Substitutions at the interface of a nanobody designed against PLAUR

The target was isoform 7 of hominid PLAUR, the urokinase plasminogen activator receptor. The site comprised a largely strand-forming stretch rich in glutamates and hydrophobic residues, together with neighbouring loops. All structures and effects on binding were evaluated in silico, and none was measured.

Target sequence: MGHPPLLPLLLLLHTCVPASWGLRCMQCKTNGDCRVEECALGQDLCRTTIVRMWEEGEELELVEKSCTHSEKTNRTLSYRTGLKITSLTEVVCGLDLCNQGNSGE

Starting nanobody: QVQLVESVGGLVQPGDSLRLSCAASGPTLRIKAMAWFRQVPGKEREFVSHIIGRRYTSYADSVEGRFTISRDSAKRTVYLQMNTLAPEDTAAYYCAASDRRSANWYNNADIISWGQGTLVTVSS

Predicted complex (target, then binder):
Amino acid sequence: MGHPPLLPLLLLLHTCVPASWGLRCMQCKTNGDCRVEECALGQDLCRTTIVRMWEEGEELELVEKSCTHSEKTNRTLSYRTGLKITSLTEVVCGLDLCNQGNSGE
Amino acid sequence: QVQLVESVGGLVQPGDSLRLSCAASGPTLRIKAMAWFRQVPGKEREFVSHIIGRRYTSYADSVEGRFTISRDSAKRTVYLQMNTLAPEDTAAYYCAASDRRSANWYNNADIISWGQGTLVTVSS
């Protein structure tokens, strides 16, 4: 007389479904206003985008951060429009709040 | 030390215009960016606008299209032209200066000076 306890099977089913929460990233505007962003479905990476512009001896740097889509990769590109040179650097990472660090301080 | 002095504000009617100025003195070559903030009593100071270097401007959504930031050719004075004023624009207005090209106005280390503030009142 005996029957296997049902509880161990249910526990195995629950432990086989990982509990996961969406990724969190810093969201920063170019004026430095930052908040924590809960990423939407399909946004599995954090990004930091740095735009550097040079024109007529004047240089500036704009930094933006946010959640981004999982297909994004690190990239760097530069282009010239007349006398203006623009350089864009984008770095992505996949860990919680990973874009709060040095690259986009 | 960089010192910032705002013009006298004022009491105006809805729909009026007002121009604020912020004059900088001291080692003004340190200044890479300037901004306007405003504060309603009991609320946090709110970003209004900035100018980085000579030409790069940005605005809060609540003032875009109505307010214009500019500066003179000597780069020692910044202006805020406020058009189509509404009672919601009533606040103390502050100018700020940064020695950073990235203009992070939410990092106190990046801000080298604040003005004393000037009151703008738009009657309701």

Residues were numbered sequentially along each chain, not by an antibody scheme. Each step was compared with the incumbent, the best design up to that point.

The first step tried G53V with S102G, and predicted binding dropped. The binder's Gly53 in CDR2 had only grazed target Glu58, as Ser102 in CDR3 had target Thr30 and Glu61. The variant could not be placed reliably, and such slight contacts did not explain why.

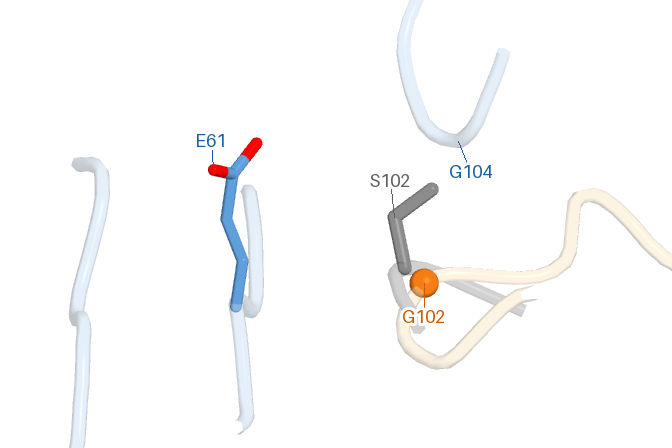
S102G near target Glu61 and Gly104, with the old side chain in gray, the new in orange and target residues in blue. The close-ups each come from a single predicted structure, whose polar contacts are dashed; the text counts only contacts that most of the models share.

For K32F with S102R, computed affinity went up. In CDR1, Lys32 had made no steady contact, whereas phenylalanine packed against target Leu60. Arg102 lay against target Glu61 and Val63 and formed a salt bridge with the former. A ring beside a leucine and a cation beside a carboxylate both made chemical sense, though their contributions could not be separated. This variant became the incumbent.

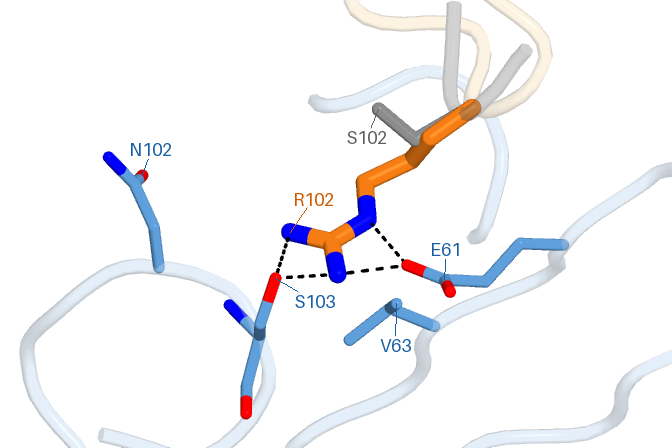
S102R with target Glu61, Val63, Asn102 and Ser103.

Given R54Y and Y106S, modelled binding fell sharply. Arg54 in CDR2 had formed salt bridges with target Glu56 and Glu58, and Tyr106 in CDR3 had covered target Asn31, Gly32 and Asp33. No dependable pose emerged, perhaps because a charge and a broad packing surface were removed together.

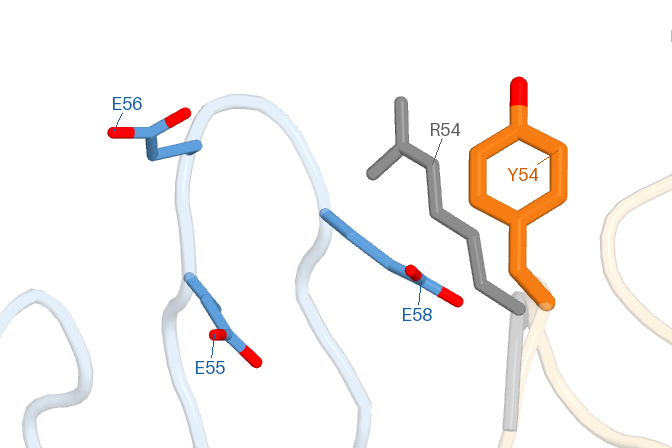
R54Y with target Glu55, Glu56 and Glu58.

By the model's reckoning, the S58I and R101Y variant was a far weaker binder than the incumbent. Ser58 in CDR2 had merely brushed target Thr30, but Arg101 in CDR3 had packed on target Glu59 and made a backbone-to-backbone hydrogen bond with Glu61. The new arrangement was uncertain, although losing a cation beside this acidic strand was a plausible cost.

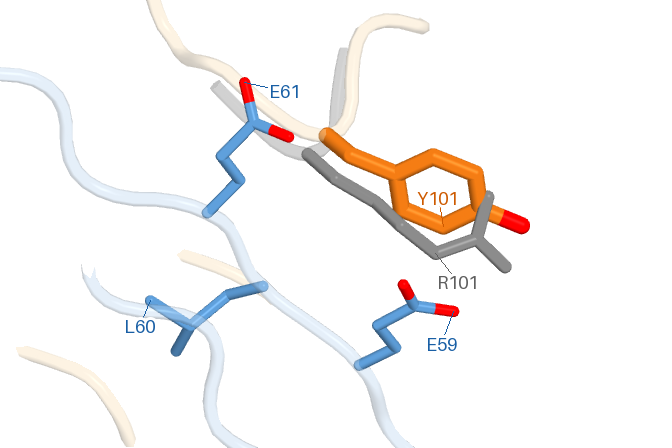
R101Y with target Glu59, Leu60 and Glu61.

Y56D with N104T was expected to weaken the complex greatly. Tyr56 in CDR2 had rested on target Met53, Leu60 and Leu62, and Asn104 in CDR3 on target Gly32. The model found no convincing pose. A short, charged aspartate probably suited that hydrophobic patch poorly, though the threonine may also have contributed.

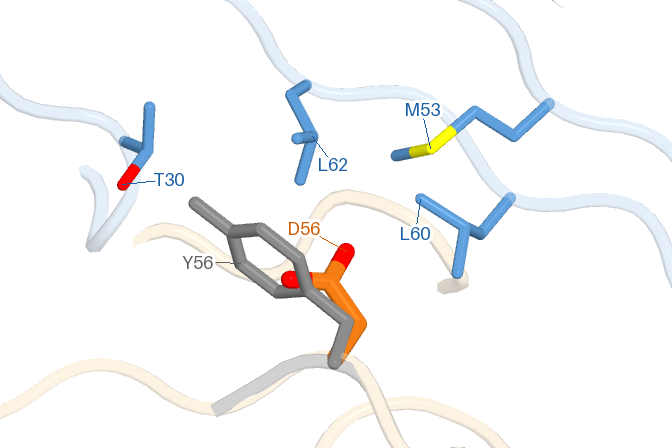
Y56D, laid onto the earlier design's pose, with target Thr30, Met53, Leu60 and Leu62.

When introduced together, F32Y and R54Y impaired predicted binding. Tyr32 did not keep the phenylalanine's contact with target Leu60. Tyr54 still packed on target Glu58, but the arginine's two salt bridges and its backbone hydrogen bond to Glu58 were gone, suggesting that bulk could not stand in for charge.

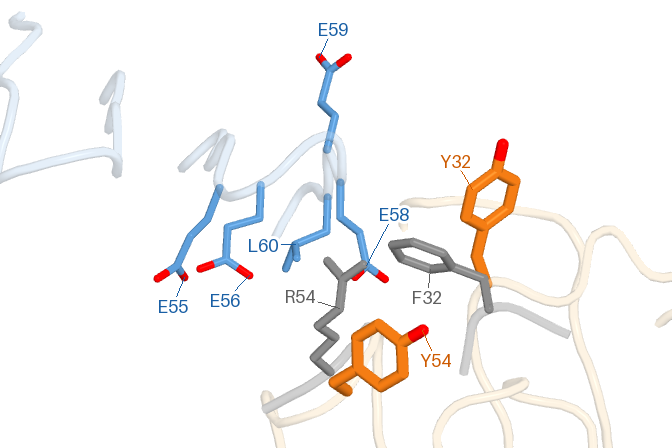
R54Y and F32Y with target Glu55, Glu56, Glu58, Glu59 and Leu60.

The next step tried R101N with R102L, and binding dropped steeply in the model. These adjacent arginines had engaged target Glu59, Glu61 and Val63, and the variant had no trustworthy placement. Leucine might have suited the valine, but neither new side chain could form a salt bridge.

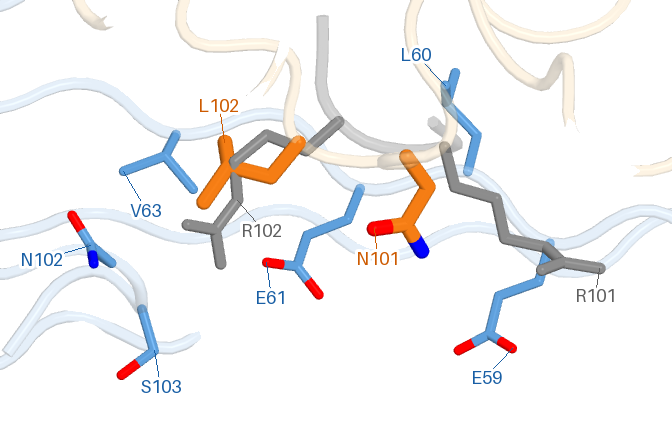
R102L and R101N with target Glu59, Leu60, Glu61, Val63, Asn102 and Ser103.

For F32L with R102D, computed affinity was far lower. The pair removed the ring that lay on target Leu60 and reversed the charge facing target Glu61. Repulsion between carboxylates was a reasonable inference, but no reliable pose was available to support it.

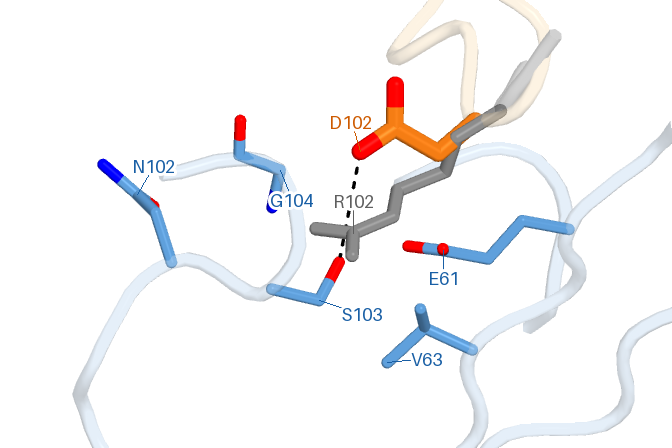
R102D with target Glu61, Val63, Asn102, Ser103 and Gly104.

Given R55K and Y56V in CDR2, modelled binding declined. Lys55 formed a salt bridge with target Glu55, which the incumbent's arginine had hardly reached, and Val56 still touched target Met53, Leu60 and Leu62. The binder's Arg102 also gained a hydrogen bond to the backbone of target Ser103. The contacts therefore did not explain the decline, although valine may have covered the patch less fully than tyrosine.

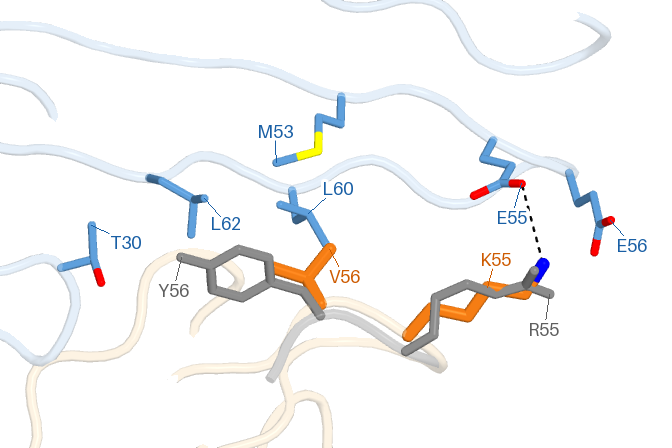
Y56V and R55K with target Thr30, Met53, Glu55, Glu56, Leu60 and Leu62.

The model judged the R54Y and S58P variant a weaker binder than the incumbent. Tyr54 lay against target Glu55 and Glu58 without the arginine's salt bridges or backbone hydrogen bond, and Pro58 lost the serine's faint contact with target Thr30. As before, a neutral ring seemed a poor partner for these glutamates.

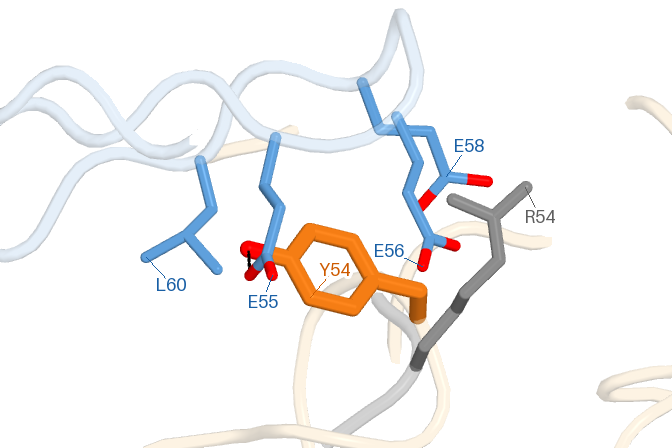
R54Y with target Glu55, Glu56, Glu58 and Leu60.

S58E with A109E was expected to strengthen the complex greatly. The binder's new Glu58 formed a hydrogen bond with target Thr30, presumably because it reached farther than serine. Position 109 in CDR3 made no steady contact before or after. The hydrogen bond was the visible gain at the substituted positions, but an indirect effect of Glu109 could not be excluded. Both substitutions were carried into the new incumbent.

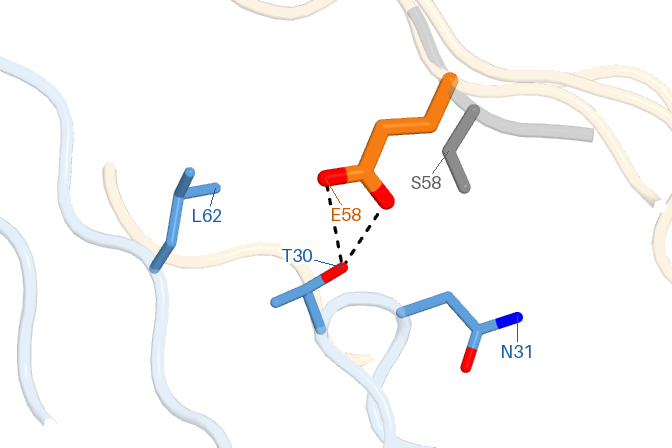
S58E with target Thr30, Asn31 and Leu62.

When introduced into this design, Y56I and R102H severely impaired predicted binding. Tyr56 had covered the target's hydrophobic patch and Arg102 had paired with target Glu61. The variant could not be docked with confidence. Isoleucine offered less surface, and histidine, shorter and mostly uncharged at neutral pH, was unlikely to preserve the salt bridge.

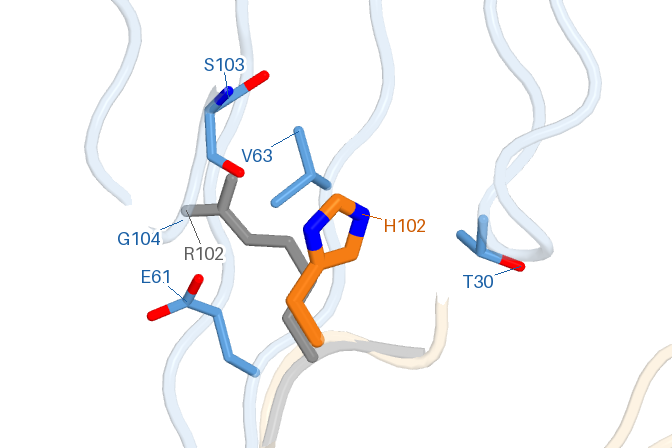
R102H with target Thr30, Glu61, Val63, Ser103 and Gly104.

A further step tried R54P with A103G, and binding fell markedly in the model. Pro54 kept the packing on target Glu58 but lost the salt bridge and backbone hydrogen bond to it, along with a hydrogen bond to the backbone of target Glu56. Gly103 in CDR3, like alanine, only skimmed the target. Salt bridges from the binder's Lys75, Arg101 and Arg102 to target Glu58, Glu59 and Glu61, respectively, also vanished, suggesting a wider loosening.

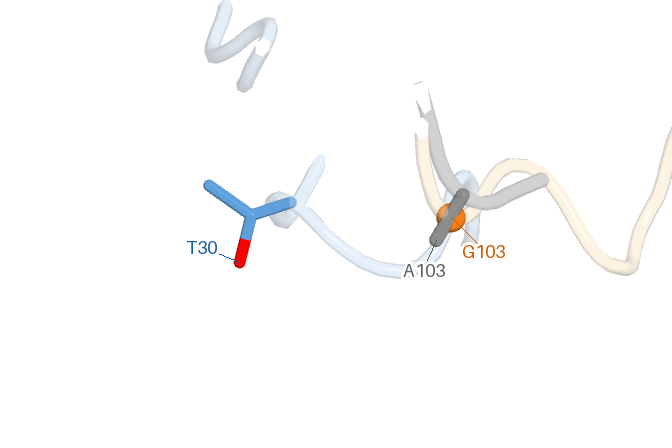
A103G beside target Thr30.

For I52S with G53D in CDR2, computed affinity was much reduced. Ile52 had packed against target Leu60, and Gly53 had sat close to target Glu58. No pose was well supported, but trading a hydrophobic contact for a small polar residue and placing an acid beside a glutamate could each have been costly.

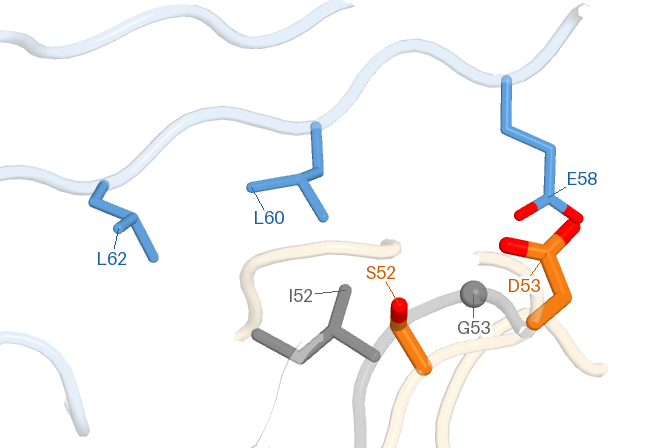
I52S and G53D, laid onto the earlier design's pose, with target Glu58, Leu60 and Leu62.

Given H50E and R102H, modelled binding fell a long way. His50 in CDR2 had packed on target Asn31, and Arg102 on target Glu61 and Val63. The variant's placement was unresolved. The result fitted a need for arginine at position 102, although Glu50 could have shared responsibility.

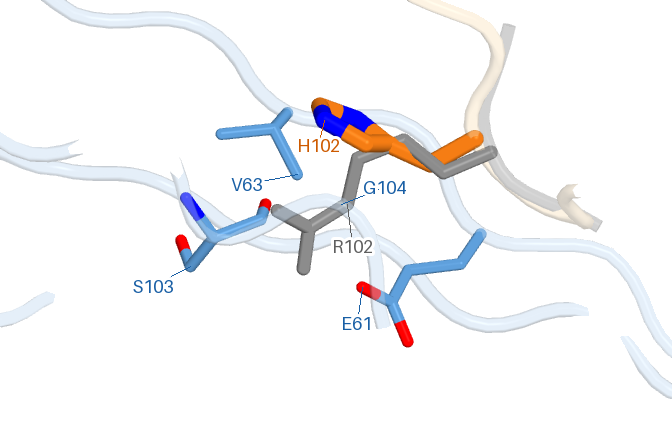
R102H with target Glu61, Val63, Ser103 and Gly104.

By the model's estimate, the R54I and A103G variant bound far more weakly than the incumbent. Unlike proline, Ile54 retained the backbone hydrogen bond to target Glu58 as well as the packing, yet it too lost the salt bridge and the bond to target Glu56. Gly103 again made only glancing contacts, while the binder's Arg101 and Arg102 lost their salt bridges and its Phe32 left target Glu58. The backbone bond was apparently insufficient, though added flexibility from the glycine might have mattered in both variants.

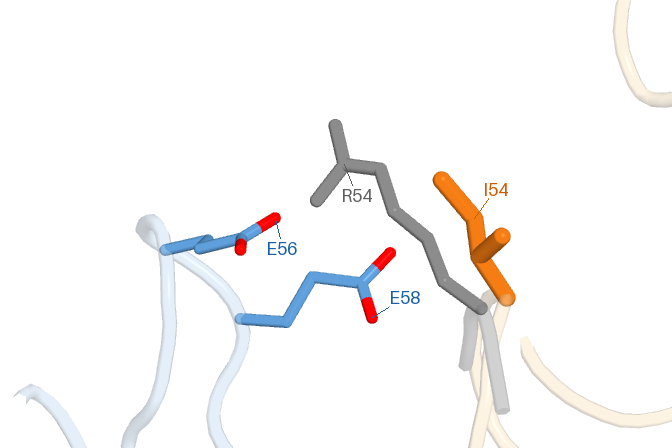
R54I with target Glu56 and Glu58.

F32L with R101E was expected to weaken the complex substantially. Leu32 made no steady contact where phenylalanine had packed on target Glu58 and Leu60. Glu101 kept the backbone hydrogen bond with target Glu61 and packed on target Glu59 and Leu60, but the salt bridge to Glu59 gave way to a close approach of like charges, which was probably unfavourable.

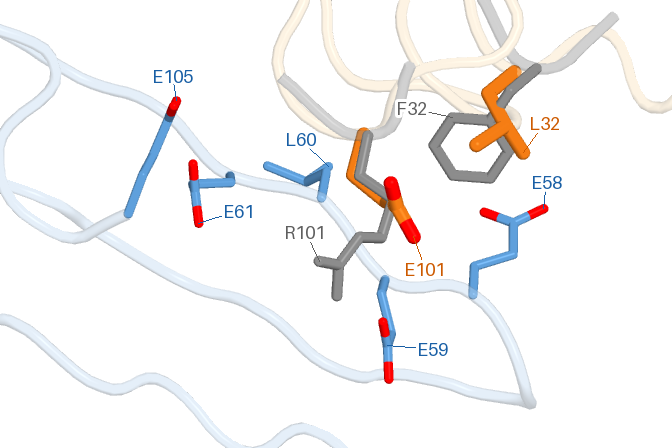
R101E and F32L with target Glu58, Glu59, Leu60, Glu61 and Glu105.

The best design overall carried K32F, S58E, S102R and A109E. It was predicted to bind far better than the starting nanobody, and its interface was modelled with moderate confidence.

Final nanobody: QVQLVESVGGLVQPGDSLRLSCAASGPTLRIFAMAWFRQVPGKEREFVSHIIGRRYTEYADSVEGRFTISRDSAKRTVYLQMNTLAPEDTAAYYCAASDRRRANWYNNEDIISWGQGTLVTVSS

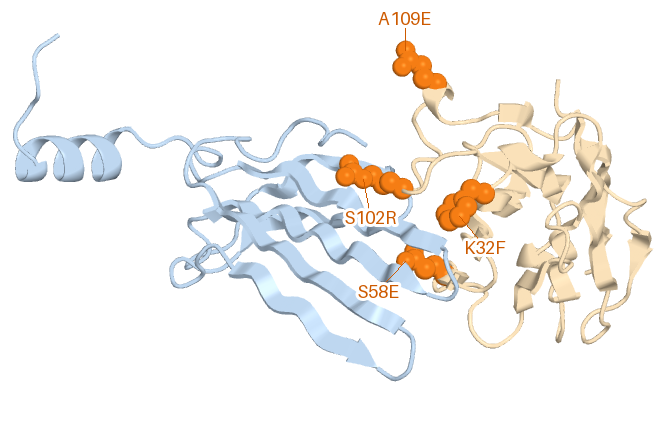
The final complex, with the target in pale blue, the binder in pale orange and side chains differing from the start as orange spheres.

Because substitutions always came in pairs, the preferences at single positions remained inferences. The predictions favoured long, positively charged side chains along the target's glutamates: binder Arg54 at Glu58, Arg101 at Glu59 and Arg102 at Glu61, supported by Arg55 at Glu55 and Glu56 and framework Lys75 at Glu58. They also favoured hydrophobic cover, with binder Phe32 and Ile52 on target Leu60 and Tyr56 across target Met53, Leu60 and Leu62. At the neighbouring loop, the favoured design had its Glu58 hydrogen-bonded to target Thr30, while its Phe47, His50, Asn104, Trp105 and Tyr106 packed around target Asn31 to Asp33.

The predictions argued against neutral replacements for the binder's arginines at 54, 101 and 102, against acids facing the target's glutamates, and against smaller or more polar residues over its hydrophobic patch. In the best design, the added negative charge lay beside a neutral hydrogen-bond partner or out of steady contact with the target.